# Designing a minibinder against a bacterial proline--tRNA ligase

The target is a bacterial proline--tRNA ligase, possibly a single domain of the enzyme that attaches proline to its tRNA.

Target sequence: MRGVEVGHIFKLGTKYSEAMNCTFVDKEGKSHPIQMGCYGIGVERTAAAVIEQHYDENGIKWPLSVAPYHVIVVPVNMKKEEQVENAEKIYKQLESIGVETILDDRDERPGFKFKDAELIGIPMRITVGKDIVEGKVEFILRETGEKELIALEDIEARVREEFKKNNVRL

The starting binder has 73 residues and three helices: QSPAERLFSRAYSIFESAIRRGESERKVLRVLLIFQHAAAFLVRRGRMSEEELREFSQFLEDLLERQREIARQ

A model of the two together, with the target as the first chain:
């Protein structure tokens, strides 16, 4: 079973929260972890300070300016082709304009996907559910929890609006 | 399933999805980074242990090596 393989990996832990921020490849082609500071002075301390001031009981609330990803796109039901196809389209559209986007295409209950998105703290969620038959999706801000139903053709403008509000250039 | 084991499973699933889509090493590293921060957060909140964080970080390093092996092919 694949779960057994994952369990074996769990036994190989080392100290590396800083190491995962940075690696380098030496002249022999070997990849080496680098301490957090290799991204520049204070990268680890800056991220830790941000998280300590921007969270709730469900997870991190990354400010848009420093978020590793800006948007997560979540199709509610992977068995509904219209939801899946439009989620893929939205993902590609946002990536094409420089918006760092995760597509959560797991065949999993939507509530689990929403909780994962909140835990990792992505500032904007686009949920592709039943309203896609009317060309609409949910747009959710992590910071406030506010939801709005928006048309497919308005997604790019709505995301750009958040970047402008937060003084973040694409 | 413990909070740590759930986080391992989440990270693996999203990593696998990124690999399946042919995402660059930069994007894969960014996926691993956001999950590393989530793990650190869970430790600070007492929902995950320091030992589990070390194991999770090694797991993420293993995933990055796997991505690099795939990219060389």
């Amino acid at each position: 079973m694949r779960g057994v393989e994952v369990g074996h990996i769990f036994k190989l832990g080392t100290k590396y929260s800083e190491a995962m921020n940075c690696t380098f490849v030496d002249k022999e082609g070997k990849s080496h972890p680098i301490q957090m500071g290799c991204y520049g002075i204070g990268v680890e301390r800056t991220a830790a300070a941000v998280i300590e001031q921007h969270y709730d009981e469900n997870g991190i609330k990354w400010p848009l300016s420093v978020a590793p990803y800006h948007v997560i796109v979540v199709p509610v039901n992977m068995k509904k082709e219209e939801q899946v196809e439009n989620a893929e389209k939205i993902y590609k559209q946002l990536e094409s304009i420089g918006v760092e986007t995760i597509l959560d295409d797991r065949d999993e209950r939507p509530g689990f996907k929403f909780k994962d998105a909140e835990l990792i703290g992505i500032p904007m969620r686009i949920t592709v559910g039943k309203d896609i038959v009317e060309g609409k999706v949910e747009f959710i801000l992590r910071e406030t929890g506010e939801k709005e139903l928006i048309a497919l053709e308005d997604i790019e403008a709505r995301v750009r609006e958040e970047f402008k509000k937060n003084n973040v250039r694409l | 399933q413990s909070p740590a084991e759930r986080l391992f499973s989440r990270a693996y699933s999203i990593f696998e999805s990124a690999i399946r889509r042919g995402e660059s090493e930069r994007k894969v590293l960014r996926v691993l980074l956001i999950f590393q921060h989530a793990a650190a957060f869970l430790v600070r909140r007492g929902r995950m242990s320091e030992e589990e964080l070390r194991e999770f970080s090694q797991f993420l390093e293993d995933l990055l090596e796997r991505q690099r092996e795939i990219a060389r092919q």

The site includes a hydrophobic surface formed by the target's I51, W62, P68, Y69, L119 and I120, along with acidic residues such as E95, E100, D105 and D116. All structures and binding effects here are computational judgments drawn from a predicted interface, and none is measured.

## E55->L

What happens when the binder's E55, in helix 3, becomes leucine?

The replacement is predicted to be tolerated, with no gain, so the starting design stays. Glutamate rests against the target's F10. Although leucine is more hydrophobic, it finds no lasting partner as the binder shifts, suggesting that this contact matters little.

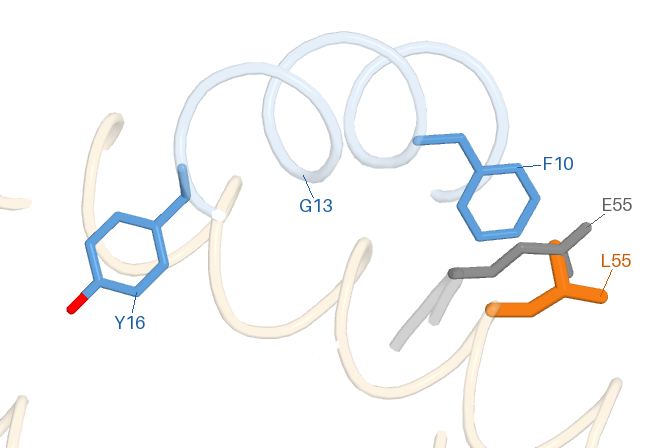
E55->L near the target's F10, G13 and Y16, with the old side chain gray, the new one orange and target residues blue. In every panel, a dashed line is a polar contact in that particular model; the text follows the consensus of the predictions, so the two can differ.

## L33->I

How does L33->I, in the binder's helix 2, fare?

It performs about as well in silico and is not kept. Leucine has no consistent contact here, whereas isoleucine reaches the target's M20. The binder moves, gaining some packing but losing the salt bridge from its K27 to the target's E100.

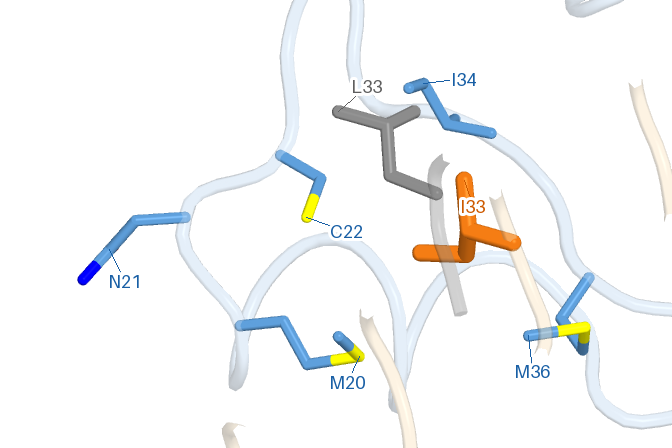
L33->I with the target's M20, N21 and C22.

## E23->R and Q36->Y

What comes of pairing E23->R, in a binder loop, with Q36->Y in helix 2?

The pair is predicted to stabilize the complex, and both are carried forward. Glutamate 23 hydrogen-bonds to the target's Y91 but sits near the like-charged E95; arginine forms a salt bridge with E95 instead. Neither residue at binder position 36 makes steady contact in this trial. Turning repulsion into attraction is a plausible explanation, but the pose also changes and neither replacement is tested alone.

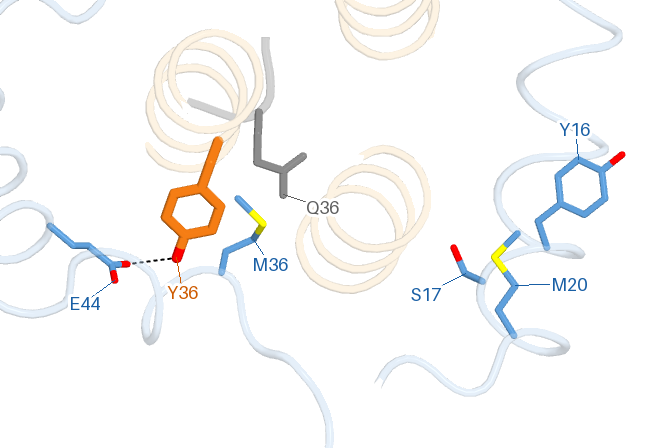
Q36->Y with the target's Y16, S17 and M20.

## H37->S

What does shrinking H37, in the binder's helix 2, to serine do?

H37->S outperforms the best design so far in silico and is kept. Histidine lies against the target's I51 and W62, while serine touches only W62. Since the binder repositions, a smaller side chain may let the helix settle more comfortably on this hydrophobic surface.

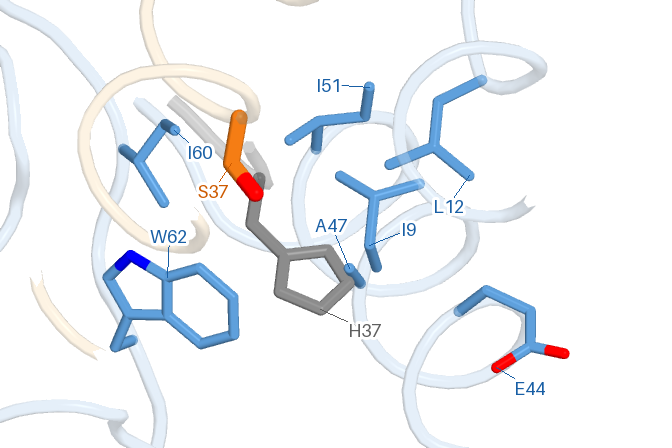
H37->S with the target's A47, I51, I60 and W62.

## R21->S and R26->S

What if the binder's R21 in helix 1 and R26 in helix 2 both become serine?

The computed result is essentially unchanged, and both arginines stay. R21 forms salt bridges with the target's E88 and D105 and leans on Y91, all of which serine gives up. Position 26 has no stable partner either way. The pose shifts and other helix 1 contacts disappear, so the contacts do not explain the even outcome.

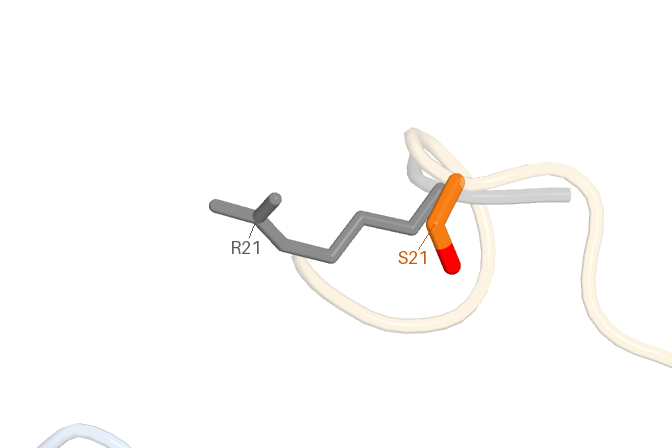
R21->S, with the old binder laid onto the new pose and no target residue close enough to draw.

## R10->Y

How does tyrosine compare with arginine at binder position 10, in helix 1?

R10->Y is predicted to stabilize the complex greatly and is carried forward. Arginine makes a salt bridge with the target's D116 but lies near the positive R106. Tyrosine packs against R106, D116 and I120, probably relieving repulsion while covering hydrophobic surface. In the adjusted pose, the binder's L29 meets the target's K15, and its R26 and R30 gain hydrogen bonds to the target's N21 and A19 backbone, respectively.

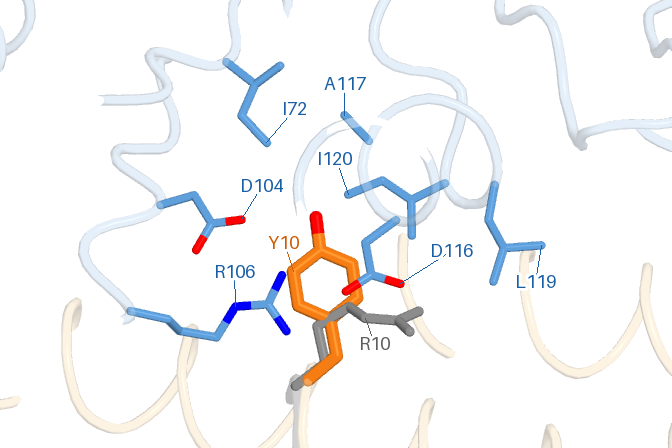
R10->Y with the target's R106, D116 and I120.

## Y10->F

What happens when that tyrosine loses its hydroxyl?

Y10->F is computed to be neutral, and tyrosine remains. Phenylalanine touches the same target residues, R106, D116 and I120, which suggests that the ring is what counts. The new hydrogen bonds from the binder's R26 and R30 vanish without evident cost.

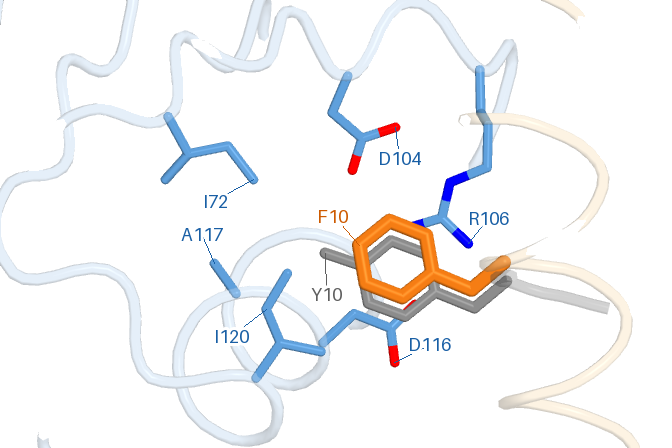
Y10->F with the target's R106, D116 and I120.

## Y36->M

How does methionine do at position 36 of the binder's helix 2?

Y36->M is expected to bind about equally well and is not adopted. By now tyrosine rests on the target's I9, while methionine has no persistent contact. The ring appears dispensable in this design.

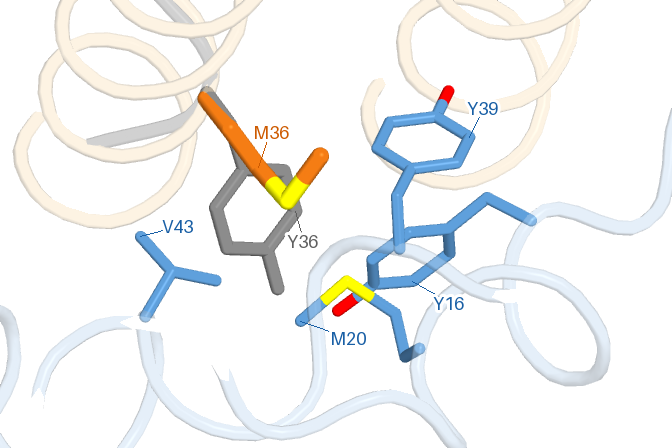
Y36->M, with the old binder laid onto the new pose, near the target's Y16, M20 and V43.

## E61->A

What follows from trimming E61, in the binder's helix 3, to alanine?

Predicted stability hardly changes, so glutamate stays. It lies against the target's L12, whereas alanine only grazes Y16 and A19 in a shifted pose. Neither its charge nor its length seems necessary.

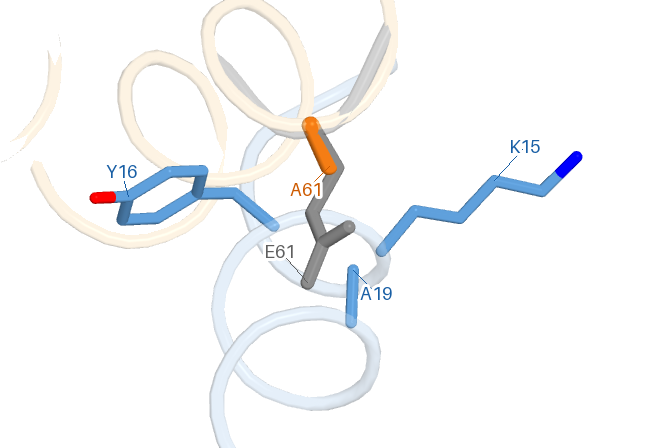
E61->A with the target's K15, Y16 and A19.

## K27->Y

What is the effect of K27->Y in the binder's helix 2?

It is predicted to be tolerated but brings no advantage, and lysine stays. Lysine's salt bridges to the target's E95 and E100 give way to packing on Y69 and hydrogen bonds to Y91 and the T101 backbone. A backbone hydrogen bond to the target's Y69 survives. The two sets of interactions may be of similar worth.

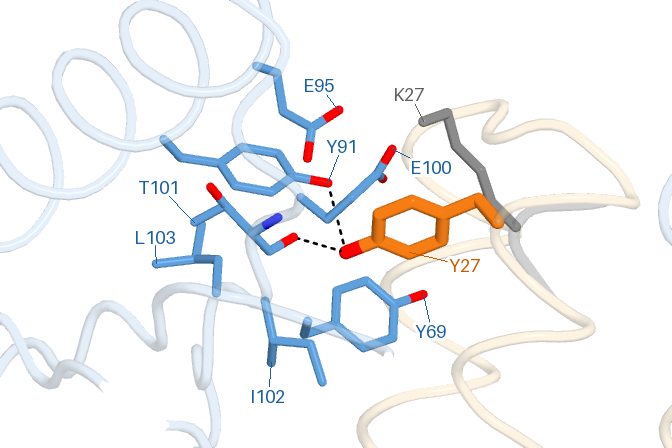
K27->Y with the target's Y69, Y91, E95, E100 and T101.

## L33->F

How does an aromatic ring fare at position 33 of the binder's helix 2?

L33->F performs on a par with the best design so far in silico and is set aside. Leucine now sits among the target's Y16, M20, V43 and P68. Phenylalanine loses M20 but adds L12, G13 and A47, so this hydrophobic patch seems to accept extra bulk without rewarding it.

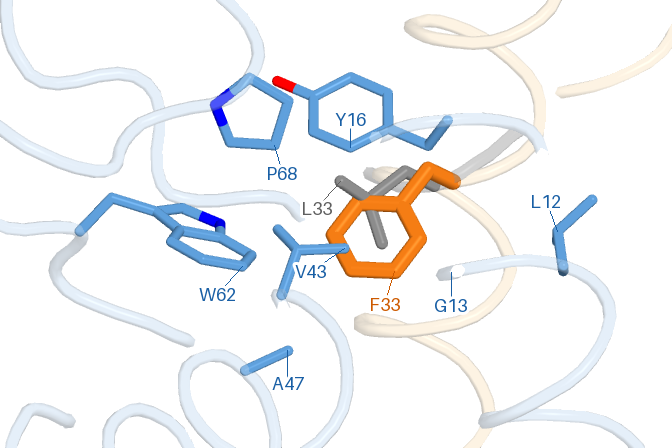
L33->F with the target's L12, Y16, V43, A47 and P68.

## S37->A

What changes when the binder's S37 becomes alanine?

The replacement is computed to be neutral, and serine remains. Both touch the target's W62, though the pose shifts. This supports the idea that serine's advantage over histidine comes from small size rather than its hydroxyl.

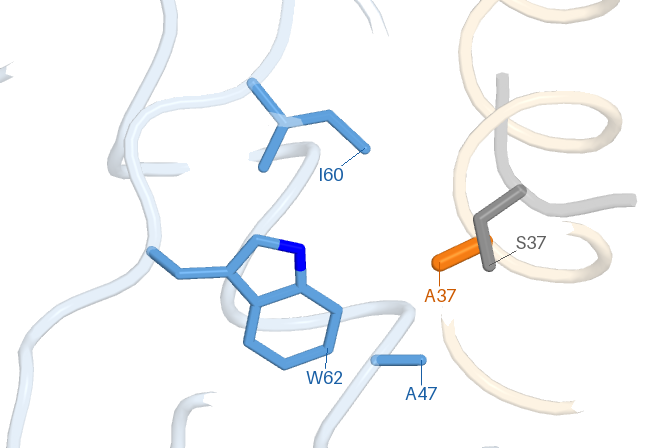
S37->A with the target's A47, I60 and W62.

## I34->L and S57->G

What results from combining I34->L in the binder's helix 2 with S57->G in helix 3?

Together they leave predicted stability about the same, and neither is kept. Leucine, similar in size and hydrophobicity, preserves isoleucine's contacts with the target's W62, P68, I120 and I122. Binder position 57 makes no steady contact before or after.

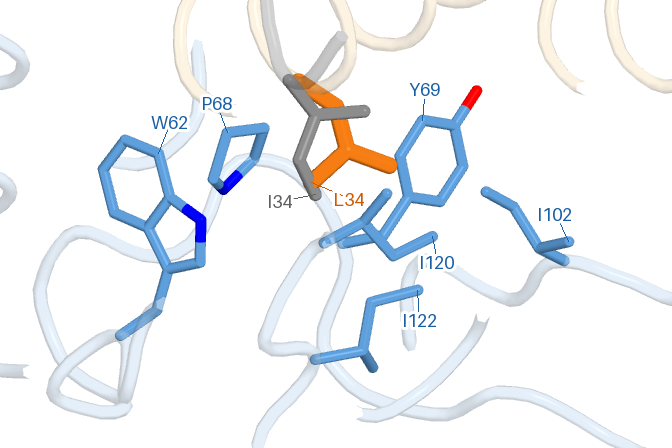
I34->L with the target's W62, P68, I120 and I122.

## R68->W

What does tryptophan do in place of R68 in the binder's helix 3?

R68->W is predicted to destabilize the complex and is dropped. Arginine lies against the target's K15 despite their like charges; tryptophan moves to Y16 and the binder shifts. The bulky ring may disturb the fit, but the contacts give no clear cause, since those lost elsewhere also disappear in neutral trials.

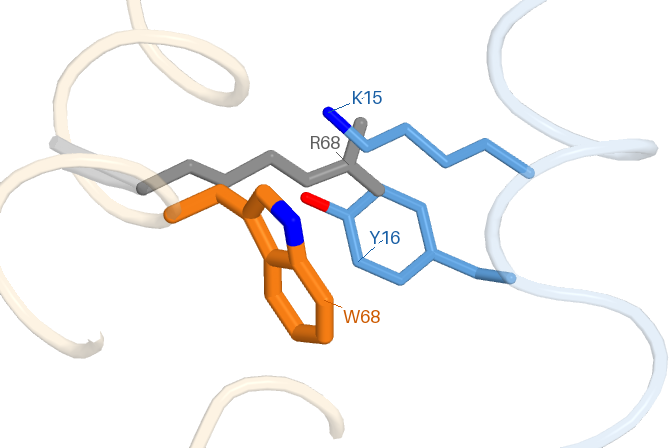
R68->W with the target's K15 and Y16.

## L29->V

How does shortening L29, in the binder's helix 2, to valine turn out?

Binding is expected to be similar, and leucine stays. Leucine contacts the target's K15, Y16 and A19, while valine touches Y16 and M20. Either aliphatic side chain apparently serves here.

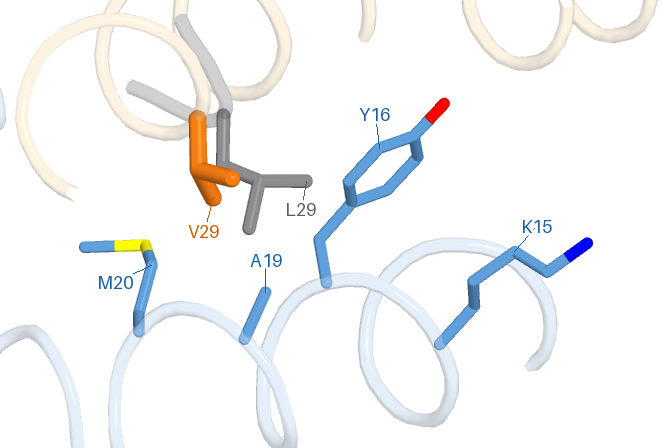
L29->V with the target's K15, Y16, A19 and M20.

## What this target wants from a binder

The best design overall carries R10->Y, E23->R, Q36->Y and H37->S. It far outperforms the start in silico, with a confidently predicted interface.

Final sequence: QSPAERLFSYAYSIFESAIRRGRSERKVLRVLLIFYSAAAFLVRRGRMSEEELREFSQFLEDLLERQREIARQ

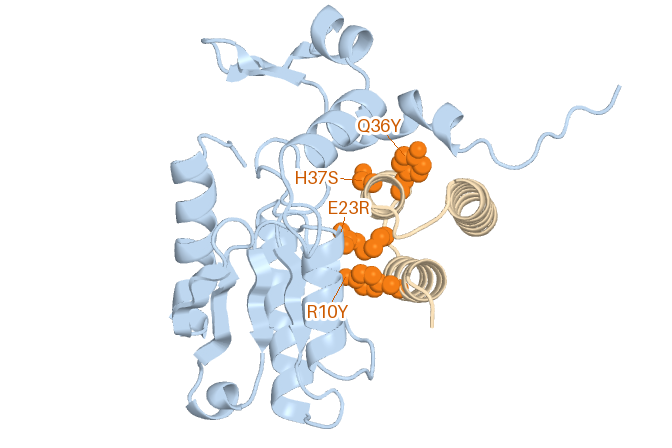
The final complex, with the target pale blue, the binder pale orange and side chains that differ from the start as orange spheres.

The predictions favor an aromatic ring at binder position 10, against the target's R106, D116 and I120, and a small serine or alanine at binder position 37, beside the target's W62.

Helix 2 carries most of the hydrophobic interface. Binder positions 29 and 33 accept various nonpolar side chains near the target's Y16, and position 34 takes isoleucine or leucine against the target's W62, P68, I120 and I122. The binder's F41, never varied, covers the target's I51, Y55 and L119.

The binder's R23, K27 and R30 complement the target's E95 and E100, although R23 is favored only as part of a pair and tyrosine can stand in for K27. The predictions argue against arginine at binder position 10, histidine at 37, tryptophan at 68 and, less certainly, glutamate at 23.